The target is an antibiotic biosynthesis monooxygenase from Hyphomicrobiales.

Target sequence: MSLYTILVEFDIKPGHEHEFAQLVTENAQKSVEVEPGCHQFDVWTCSQNPQTFVLYEIYENEAAFRDHMSVEHFKLFDAAIGDMVADKRVRRLLPTADAAA

Starting minibinder sequence: SIREIIDTTTLIGEIETVLKASQATVAELEAIGRARGASSGERDSLIIISNKVDRLKRRLVELRAKLAALLQ

Here is the predicted structure of the unmutated complex.
Amino acid sequence: MSLYTILVEFDIKPGHEHEFAQLVTENAQKSVEVEPGCHQFDVWTCSQNPQTFVLYEIYENEAAFRDHMSVEHFKLFDAAIGDMVADKRVRRLLPTADAAA
Amino acid sequence: SIREIIDTTTLIGEIETVLKASQATVAELEAIGRARGASSGERDSLIIISNKVDRLKRRLVELRAKLAALLQ
Repeated sequence: MSLYTILVEFDIKPGHEHEFAQLVTENAQKSVEVEPGCHQFDVWTCSQNPQTFVLYEIYENEAAFRDHMSVEHFKLFDAAIGDMVADKRVRRLLPTADAAA
Repeated sequence: SIREIIDTTTLIGEIETVLKASQATVAELEAIGRARGASSGERDSLIIISNKVDRLKRRLVELRAKLAALLQ
């Protein structure tokens, strides 16, 4: 069984970091608590670029990740952060063994 | 307040549902390990989902205490 791992980076506009941190932390907690297919959702900041937030997300499978993007708490989060975000990057991560295959 | 009681009760139910699903997955992974040995991916999944189970249990303790306080 191979879980579906996502890395998300947000570059946040100056002055919005605290509010973004609160909103993203609330979304991360809700995701793990109420989405059966969201197994882990960790939020980090970059020490050298404090406006960059890094999200490490682990889902049961790709369908669970798509379900995450359709739930109410995600839609509310996504709408709330729109004006705060300068850039967003999403990457699908693979274990090294799977990447070699 | 009545709204807080409703919201807390709803969240407890949602977490209980997710906890039951996660515990079933843990049990399935453990059974695979006993029957044929777990792959490295299955061992990693077991760790990740077991950690989720522990987190959900702690969260339920917190919410049940909150609810008890609200009902006084």

All structures and binding effects described here are predicted by computation, and none has been measured.

## Mutant 1: Val61

Alanine in place of the binder's Val61 is predicted to be affinity-neutral relative to the starting design, the first parent sequence. Neither side chain makes lasting contact with the target from this position in helix 2, which probably explains the tolerance. Valine stays.

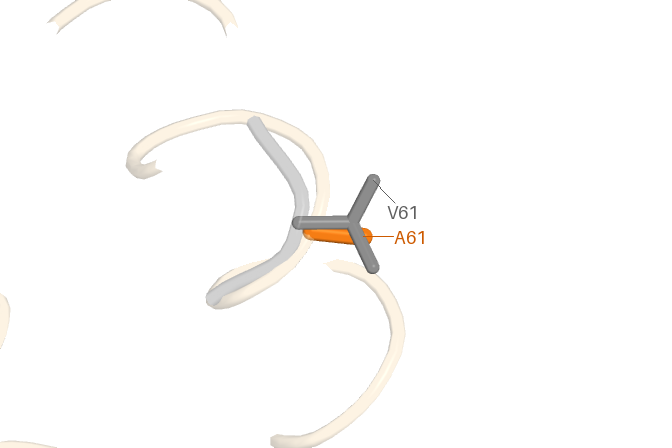
Alanine in place of Val61, with the old side chain gray and the new one orange; target residues, blue in the close-ups, are too distant to appear here. Each close-up shows one of several predicted models, with close polar atoms joined by dashes; the text goes by what most predictions agree on, which may be fewer bonds.

## Mutant 2: Lys52

In this binder, arginine in place of Lys52 sharply reduces predicted binding. From helix 2, the lysine donates hydrogen bonds to the target backbone at Val32, Glu35, Pro36 and Cys38, and lies against Val32 and His39. With arginine, no reliable bound arrangement emerges. The charge is unchanged, so shape is the likely cause: backbone carbonyls gathered around a compact ammonium group may not accommodate a broad, flat guanidinium group.

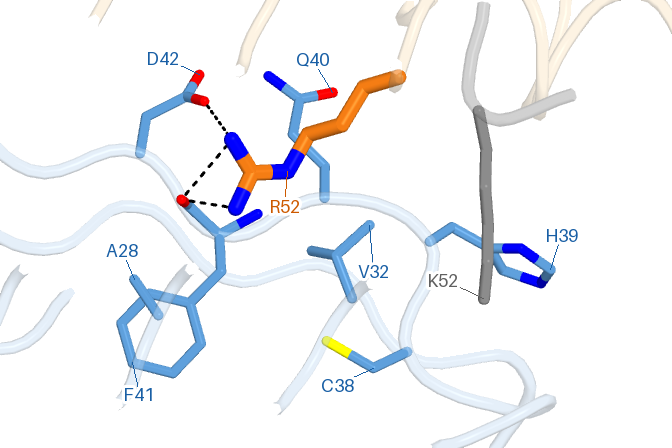
Arginine in place of Lys52, near target Val32, Cys38 and His39.

## Mutant 3: Ile15 and Arg59

With histidine in place of Ile15 and glutamine in place of Arg59, predicted binding falls steeply. Both original residues touch the target's Glu33, the isoleucine from helix 1 and the arginine from helix 2, and the arginine also forms a salt bridge with it. The mutant cannot be placed on the target with confidence. Loss of the nonpolar side chain, the positive charge or both could be responsible.

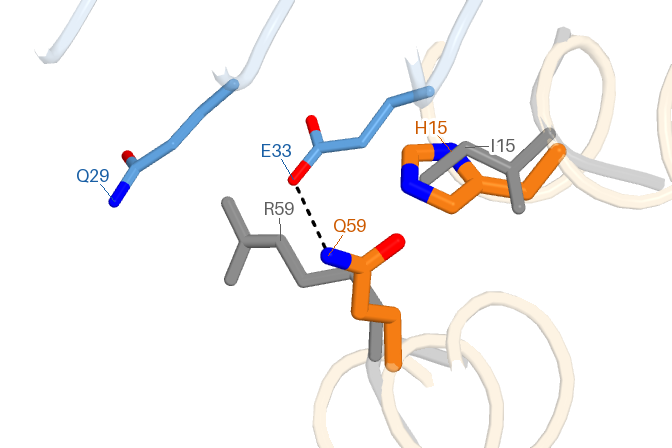
Histidine in place of Ile15 and glutamine in place of Arg59, with target Gln29 and Glu33.

## Mutant 4: Leu11 and Ile48

Isoleucine in place of Leu11, together with lysine in place of Ile48, is computed to be strongly affinity-reducing. Leu11 in helix 1 only grazes target Lys30, Glu33 and Val34, whereas Ile48 in helix 2 nestles among target Leu3, His39 and Ile58. The mutant has no dependable binding geometry. Burying a charge in that largely nonpolar patch is a plausible cause, although the substitutions are not tested separately.

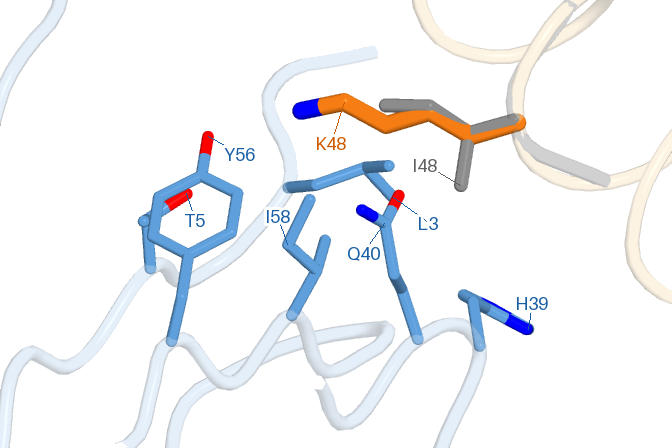
Lysine in place of Ile48, overlaid on the parent's pose near target Leu3, His39 and Ile58.

## Mutant 5: Arg55

In this binder, valine in place of Arg55 does not appreciably alter predicted binding. The arginine, in helix 2, rests against target Val32, while the shorter valine makes no persistent contact. That interaction appears to be worth little, and the parent sequence stands.

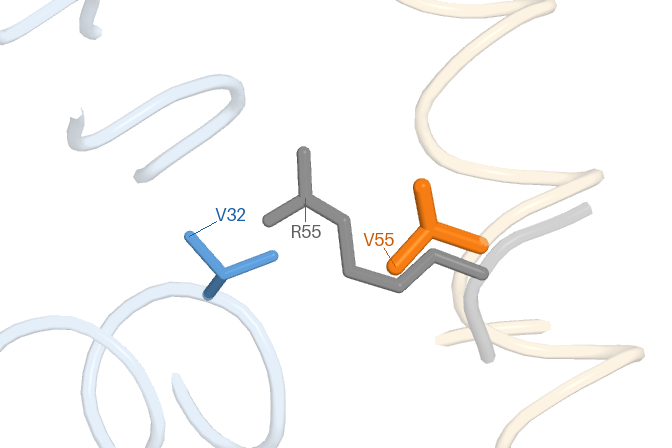
Valine in place of Arg55, beside target Val32.

## Mutant 6: Ser45

With alanine in place of Ser45, predicted binding goes up. Serine at this helix 2 position touches target Leu3, and alanine touches Met1 as well; elsewhere, the binder's Arg55 slips away from target Val32. A methyl group probably suits these nonpolar neighbours better than a hydroxyl, which is costly to remove from water, and alanine also favors helix formation. This mutant becomes the parent sequence.

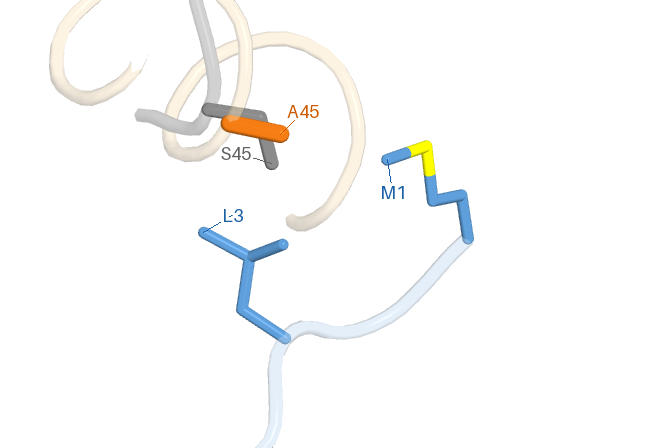
Alanine in place of Ser45, with target Met1 and Leu3.

## Mutant 7: Lys52

Arginine in place of Lys52, now in the parent sequence carrying Ala45, is predicted to be strongly affinity-reducing. The lysine's hydrogen bonds to the target backbone again give way to a complex too uncertain to interpret. The gain at position 45 apparently does nothing to relax the demands of this site.

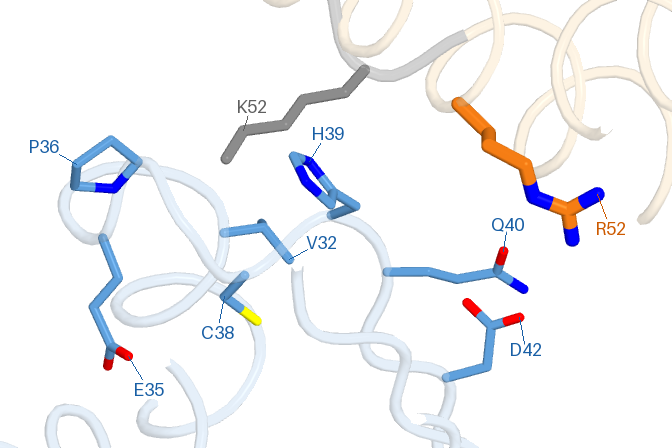
Arginine in place of Lys52, near target Val32, Glu35, Pro36 and Cys38.

## Mutant 8: Lys20

In this binder, alanine in place of Lys20 leaves modelled binding essentially unaltered. Neither residue engages the target steadily from this part of helix 1. The binder's Arg55 regains its contact with target Val32 without evident benefit, and the substitution is not carried forward.

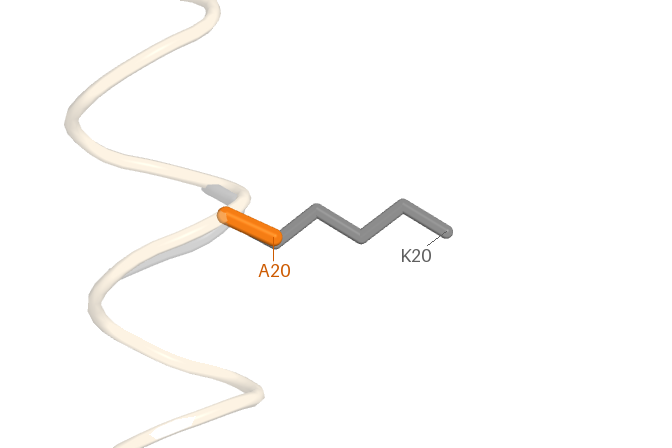
Alanine in place of Lys20, with no target residue near enough to be shown.

## Mutant 9: Thr25 and Arg55

With arginine in place of Thr25 and tyrosine in place of Arg55, predicted binding rises. In helix 1, Thr25 only brushes target Met1, whereas the longer Arg25 forms a salt bridge with target Glu60. Arg55 has no stable partner in the parent sequence, but Tyr55 lies against target Val32 and Glu33 and hydrogen-bonds to Gln29 and Glu33, as suits a ring tipped with a hydroxyl. Either substitution could account for the gain, and both enter the parent sequence.

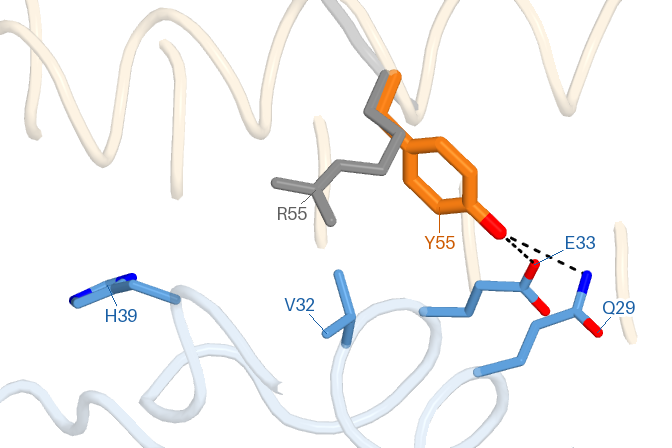
Tyrosine in place of Arg55, with target Gln29, Val32 and Glu33.

## Mutant 10: Leu29 and Lys52

Tyrosines in place of both Leu29 and Lys52 are computed to be severely affinity-reducing. Leu29 in helix 1, which initially touches target Met1, has no regular contact in this parent sequence, while Lys52 still bonds to the target backbone at Val32, Glu35 and Cys38. No trustworthy pose is found for the mutant. Given the arginine results, loss of the lysine is the likelier cause, though Tyr29 may contribute.

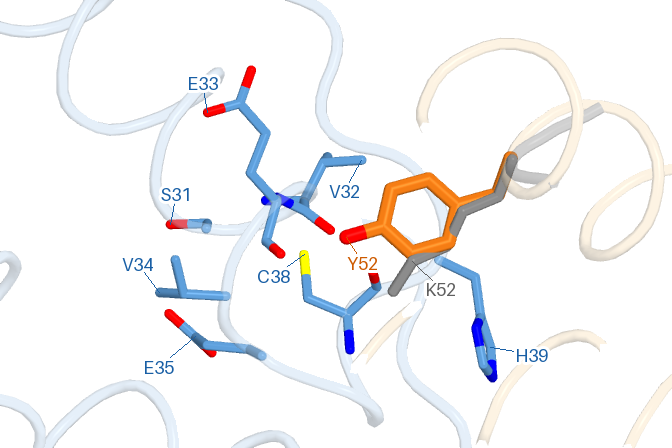
Tyrosine in place of Lys52, overlaid on the parent's pose near target Val32, Glu35 and Cys38.

## Mutant 11: Ile15

In this binder, histidine in place of Ile15 greatly reduces predicted binding. The histidine preserves the contact with target Glu33 and even adds a hydrogen bond to it, so the contacts do not explain the loss. A polar ring may be harder to bury here than an aliphatic side chain. This substitution might also have sufficed for the decline in mutant 3.

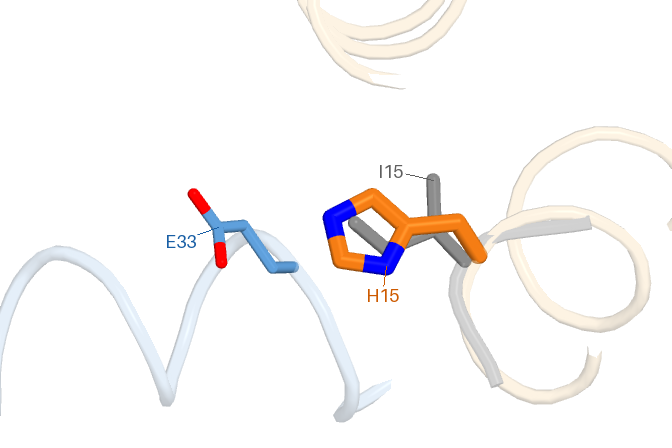
Histidine in place of Ile15, beside target Glu33.

## Mutant 12: Tyr55 and Arg59

With leucine in place of Tyr55 and histidine in place of Arg59, predicted binding stays about level. Leu55 gives up the tyrosine's hydrogen bonds and scarcely reaches target Val32. His59 exchanges the salt bridge to target Glu33 for a hydrogen bond and touches both Gln29 and Glu33. Elsewhere, binder Ala45 picks up target Met1 again, and binder Ile48 loses target His39. Histidine may offset the missing tyrosine, or Arg25 may supply much of the gain in mutant 9. Neither substitution is kept.

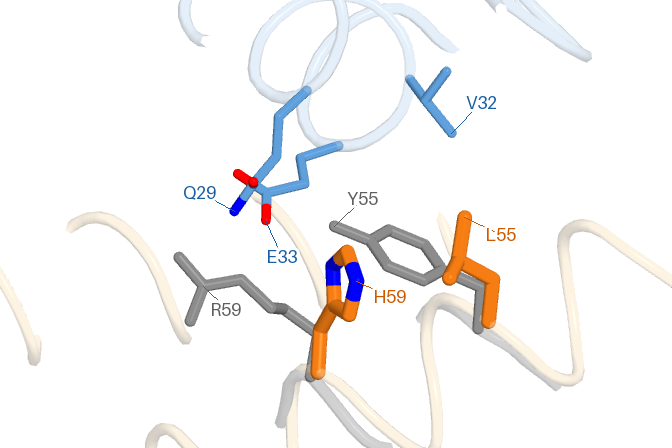
Leucine in place of Tyr55 and histidine in place of Arg59, with target Gln29, Val32 and Glu33.

## Mutant 13: Gly41 and Arg59

Tryptophan in place of Gly41, combined with histidine in place of Arg59, is predicted to be affinity-reducing. Gly41 in helix 2 skims target Met1 and Ser2, while tryptophan presses against both and reaches Asp98. His59 hydrogen-bonds to target Glu33 but lacks the arginine's packing and salt bridge. The cost could lie in the bulky indole or in the lost charge pairing, here without the Gln29 contact seen in mutant 12.

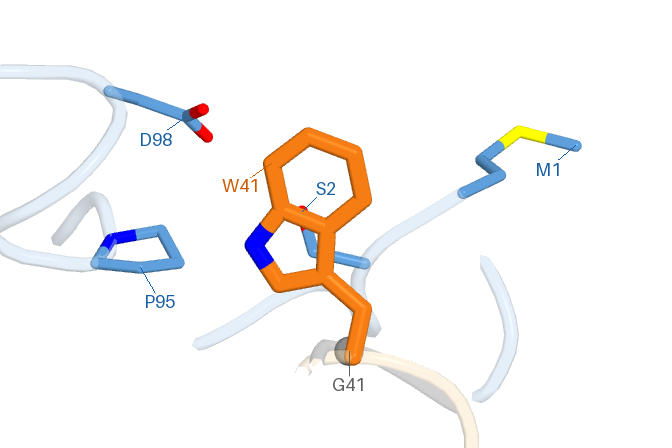
Tryptophan in place of Gly41, with target Met1, Ser2, Pro95 and Asp98.

## Mutant 14: Ile48

In this binder, serine in place of Ile48 drastically reduces computed binding. Isoleucine fits against target Leu3, His39 and Ile58, whereas the serine mutant finds no well-defined position on the target. A small polar side chain probably leaves this patch unfilled, and the result agrees with the hydrophobic requirement suspected in mutant 4.

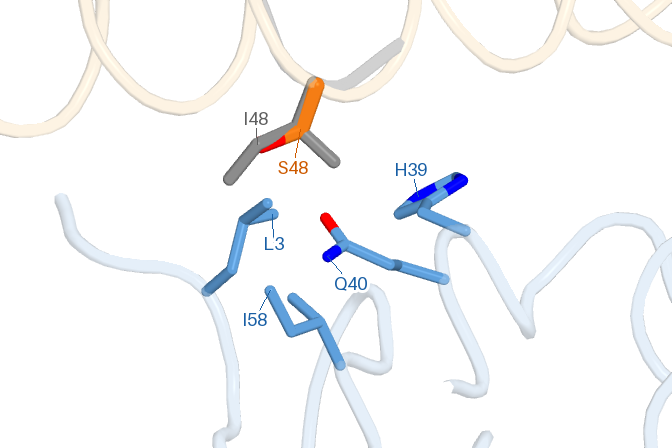
Serine in place of Ile48, overlaid on the parent's pose near target Leu3, His39 and Ile58.

## Mutant 15: Arg59

With lysine in place of Arg59, predicted binding holds roughly steady. Lysine reproduces both the packing and the salt bridge with target Glu33, although binder Tyr55 loses its hydrogen bond to target Gln29. Unlike position 52, this site seems to accept either positive group. Arginine remains in the parent sequence.

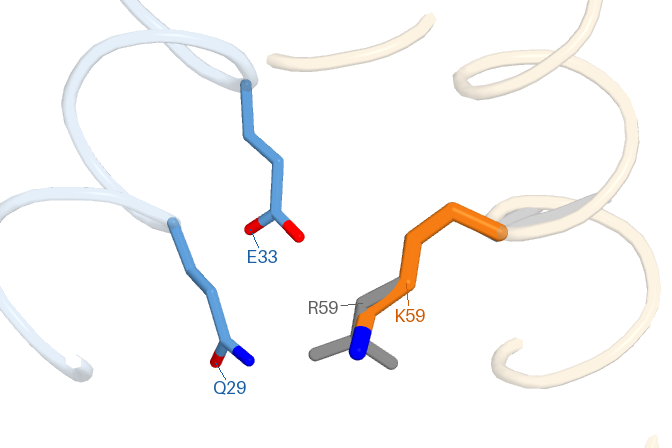
Lysine in place of Arg59, with target Gln29 and Glu33.

## Mutant 16: Ile48

Valine in place of Ile48 is expected to be affinity-neutral. Though one carbon smaller, it still meets target Leu3, His39 and Ile58. Set beside the serine result, this suggests that a branched nonpolar side chain matters more than its exact length. Isoleucine is retained.

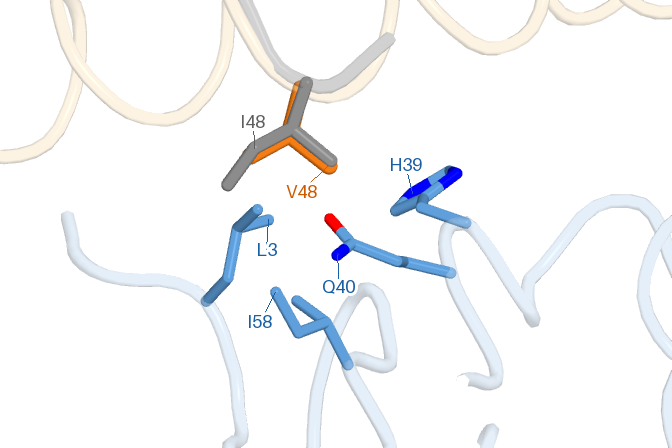
Valine in place of Ile48, among target Leu3, His39 and Ile58.

## Mutant 17: Glu14 and Ala45

In this binder, histidine in place of Glu14 and leucine in place of Ala45 together cause a large drop in predicted binding. In helix 1, His14 keeps the glutamate's contact with target Val34 but forfeits its salt bridge to Lys30. Leu45 touches target Met1 as well as Leu3, while binder Ile48 loses its hold on Leu3. The missing ion pair, crowding by leucine or both may be to blame.

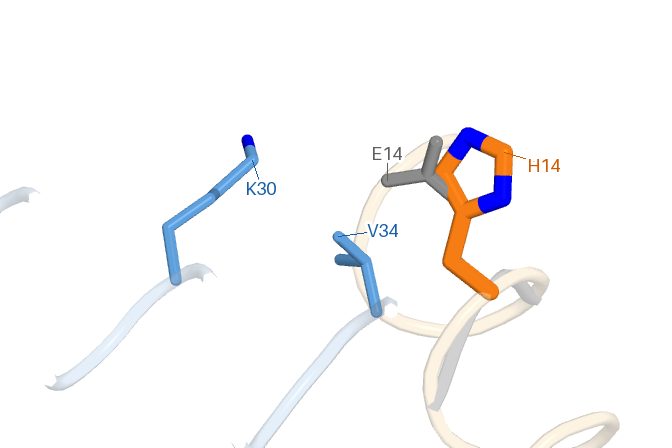
Histidine in place of Glu14, with target Lys30 and Val34.

## Mutant 18: Gly41

With proline in place of Gly41, modelled binding stays much as it is. Proline makes fuller contact with target Met1 and Ser2 than glycine does, to no clear advantage. It is probably tolerated because it lies near the start of helix 2, where its lack of a backbone NH matters little. Glycine stays.

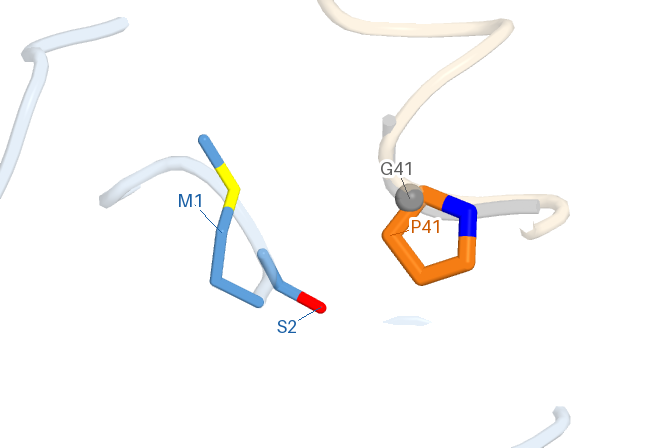
Proline in place of Gly41, beside target Met1 and Ser2.

## The resulting design

The best design overall is mutant 9, with arginine in place of Thr25, alanine in place of Ser45 and tyrosine in place of Arg55. It is predicted to bind far better than the starting design.

Final sequence: SIREIIDTTTLIGEIETVLKASQARVAELEAIGRARGASSGERDALIIISNKVDYLKRRLVELRAKLAALLQ

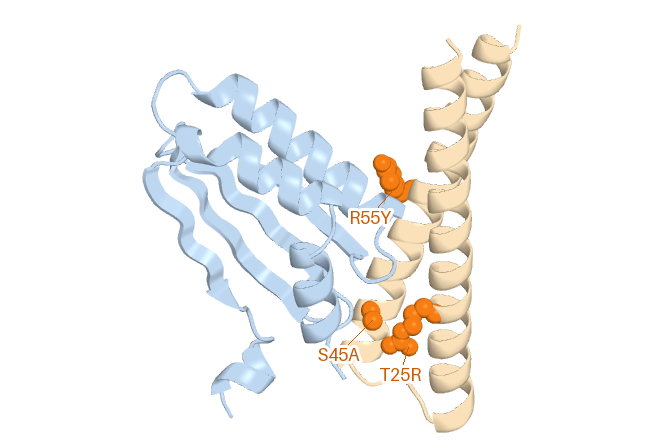
The final complex, with the target pale blue, the binder pale orange and the side chains that differ from the start as orange spheres.

The predictions favor a binder anchored by lysine at position 52, bonding to the target backbone at Val32, Glu35 and Cys38, and by isoleucine or valine at 48, against target Leu3, His39 and Ile58. They also prefer isoleucine to histidine at 15, beside target Glu33, and alanine to serine at 45, beside target Leu3. The binder's Val18, Glu42, Ile49 and Leu56 contact the target too, but are never varied.

Around this core, the favored design pairs its Glu14, Arg25 and Arg59 with target Lys30, Glu60 and Glu33 respectively, and lysine serves about as well at 59. Arg25 and Tyr55 are favored together, with their separate shares unresolved. Positions 20 and 61, away from the target, tolerate alanine without gain.

The predictions weigh most clearly against replacing Lys52, even with arginine, and against the polar residues tried at 15 and 48. With less certainty, because the substitutions come in pairs, they discourage bulky side chains at 41 or 45 combined with loss of a salt bridge from 59 or 14.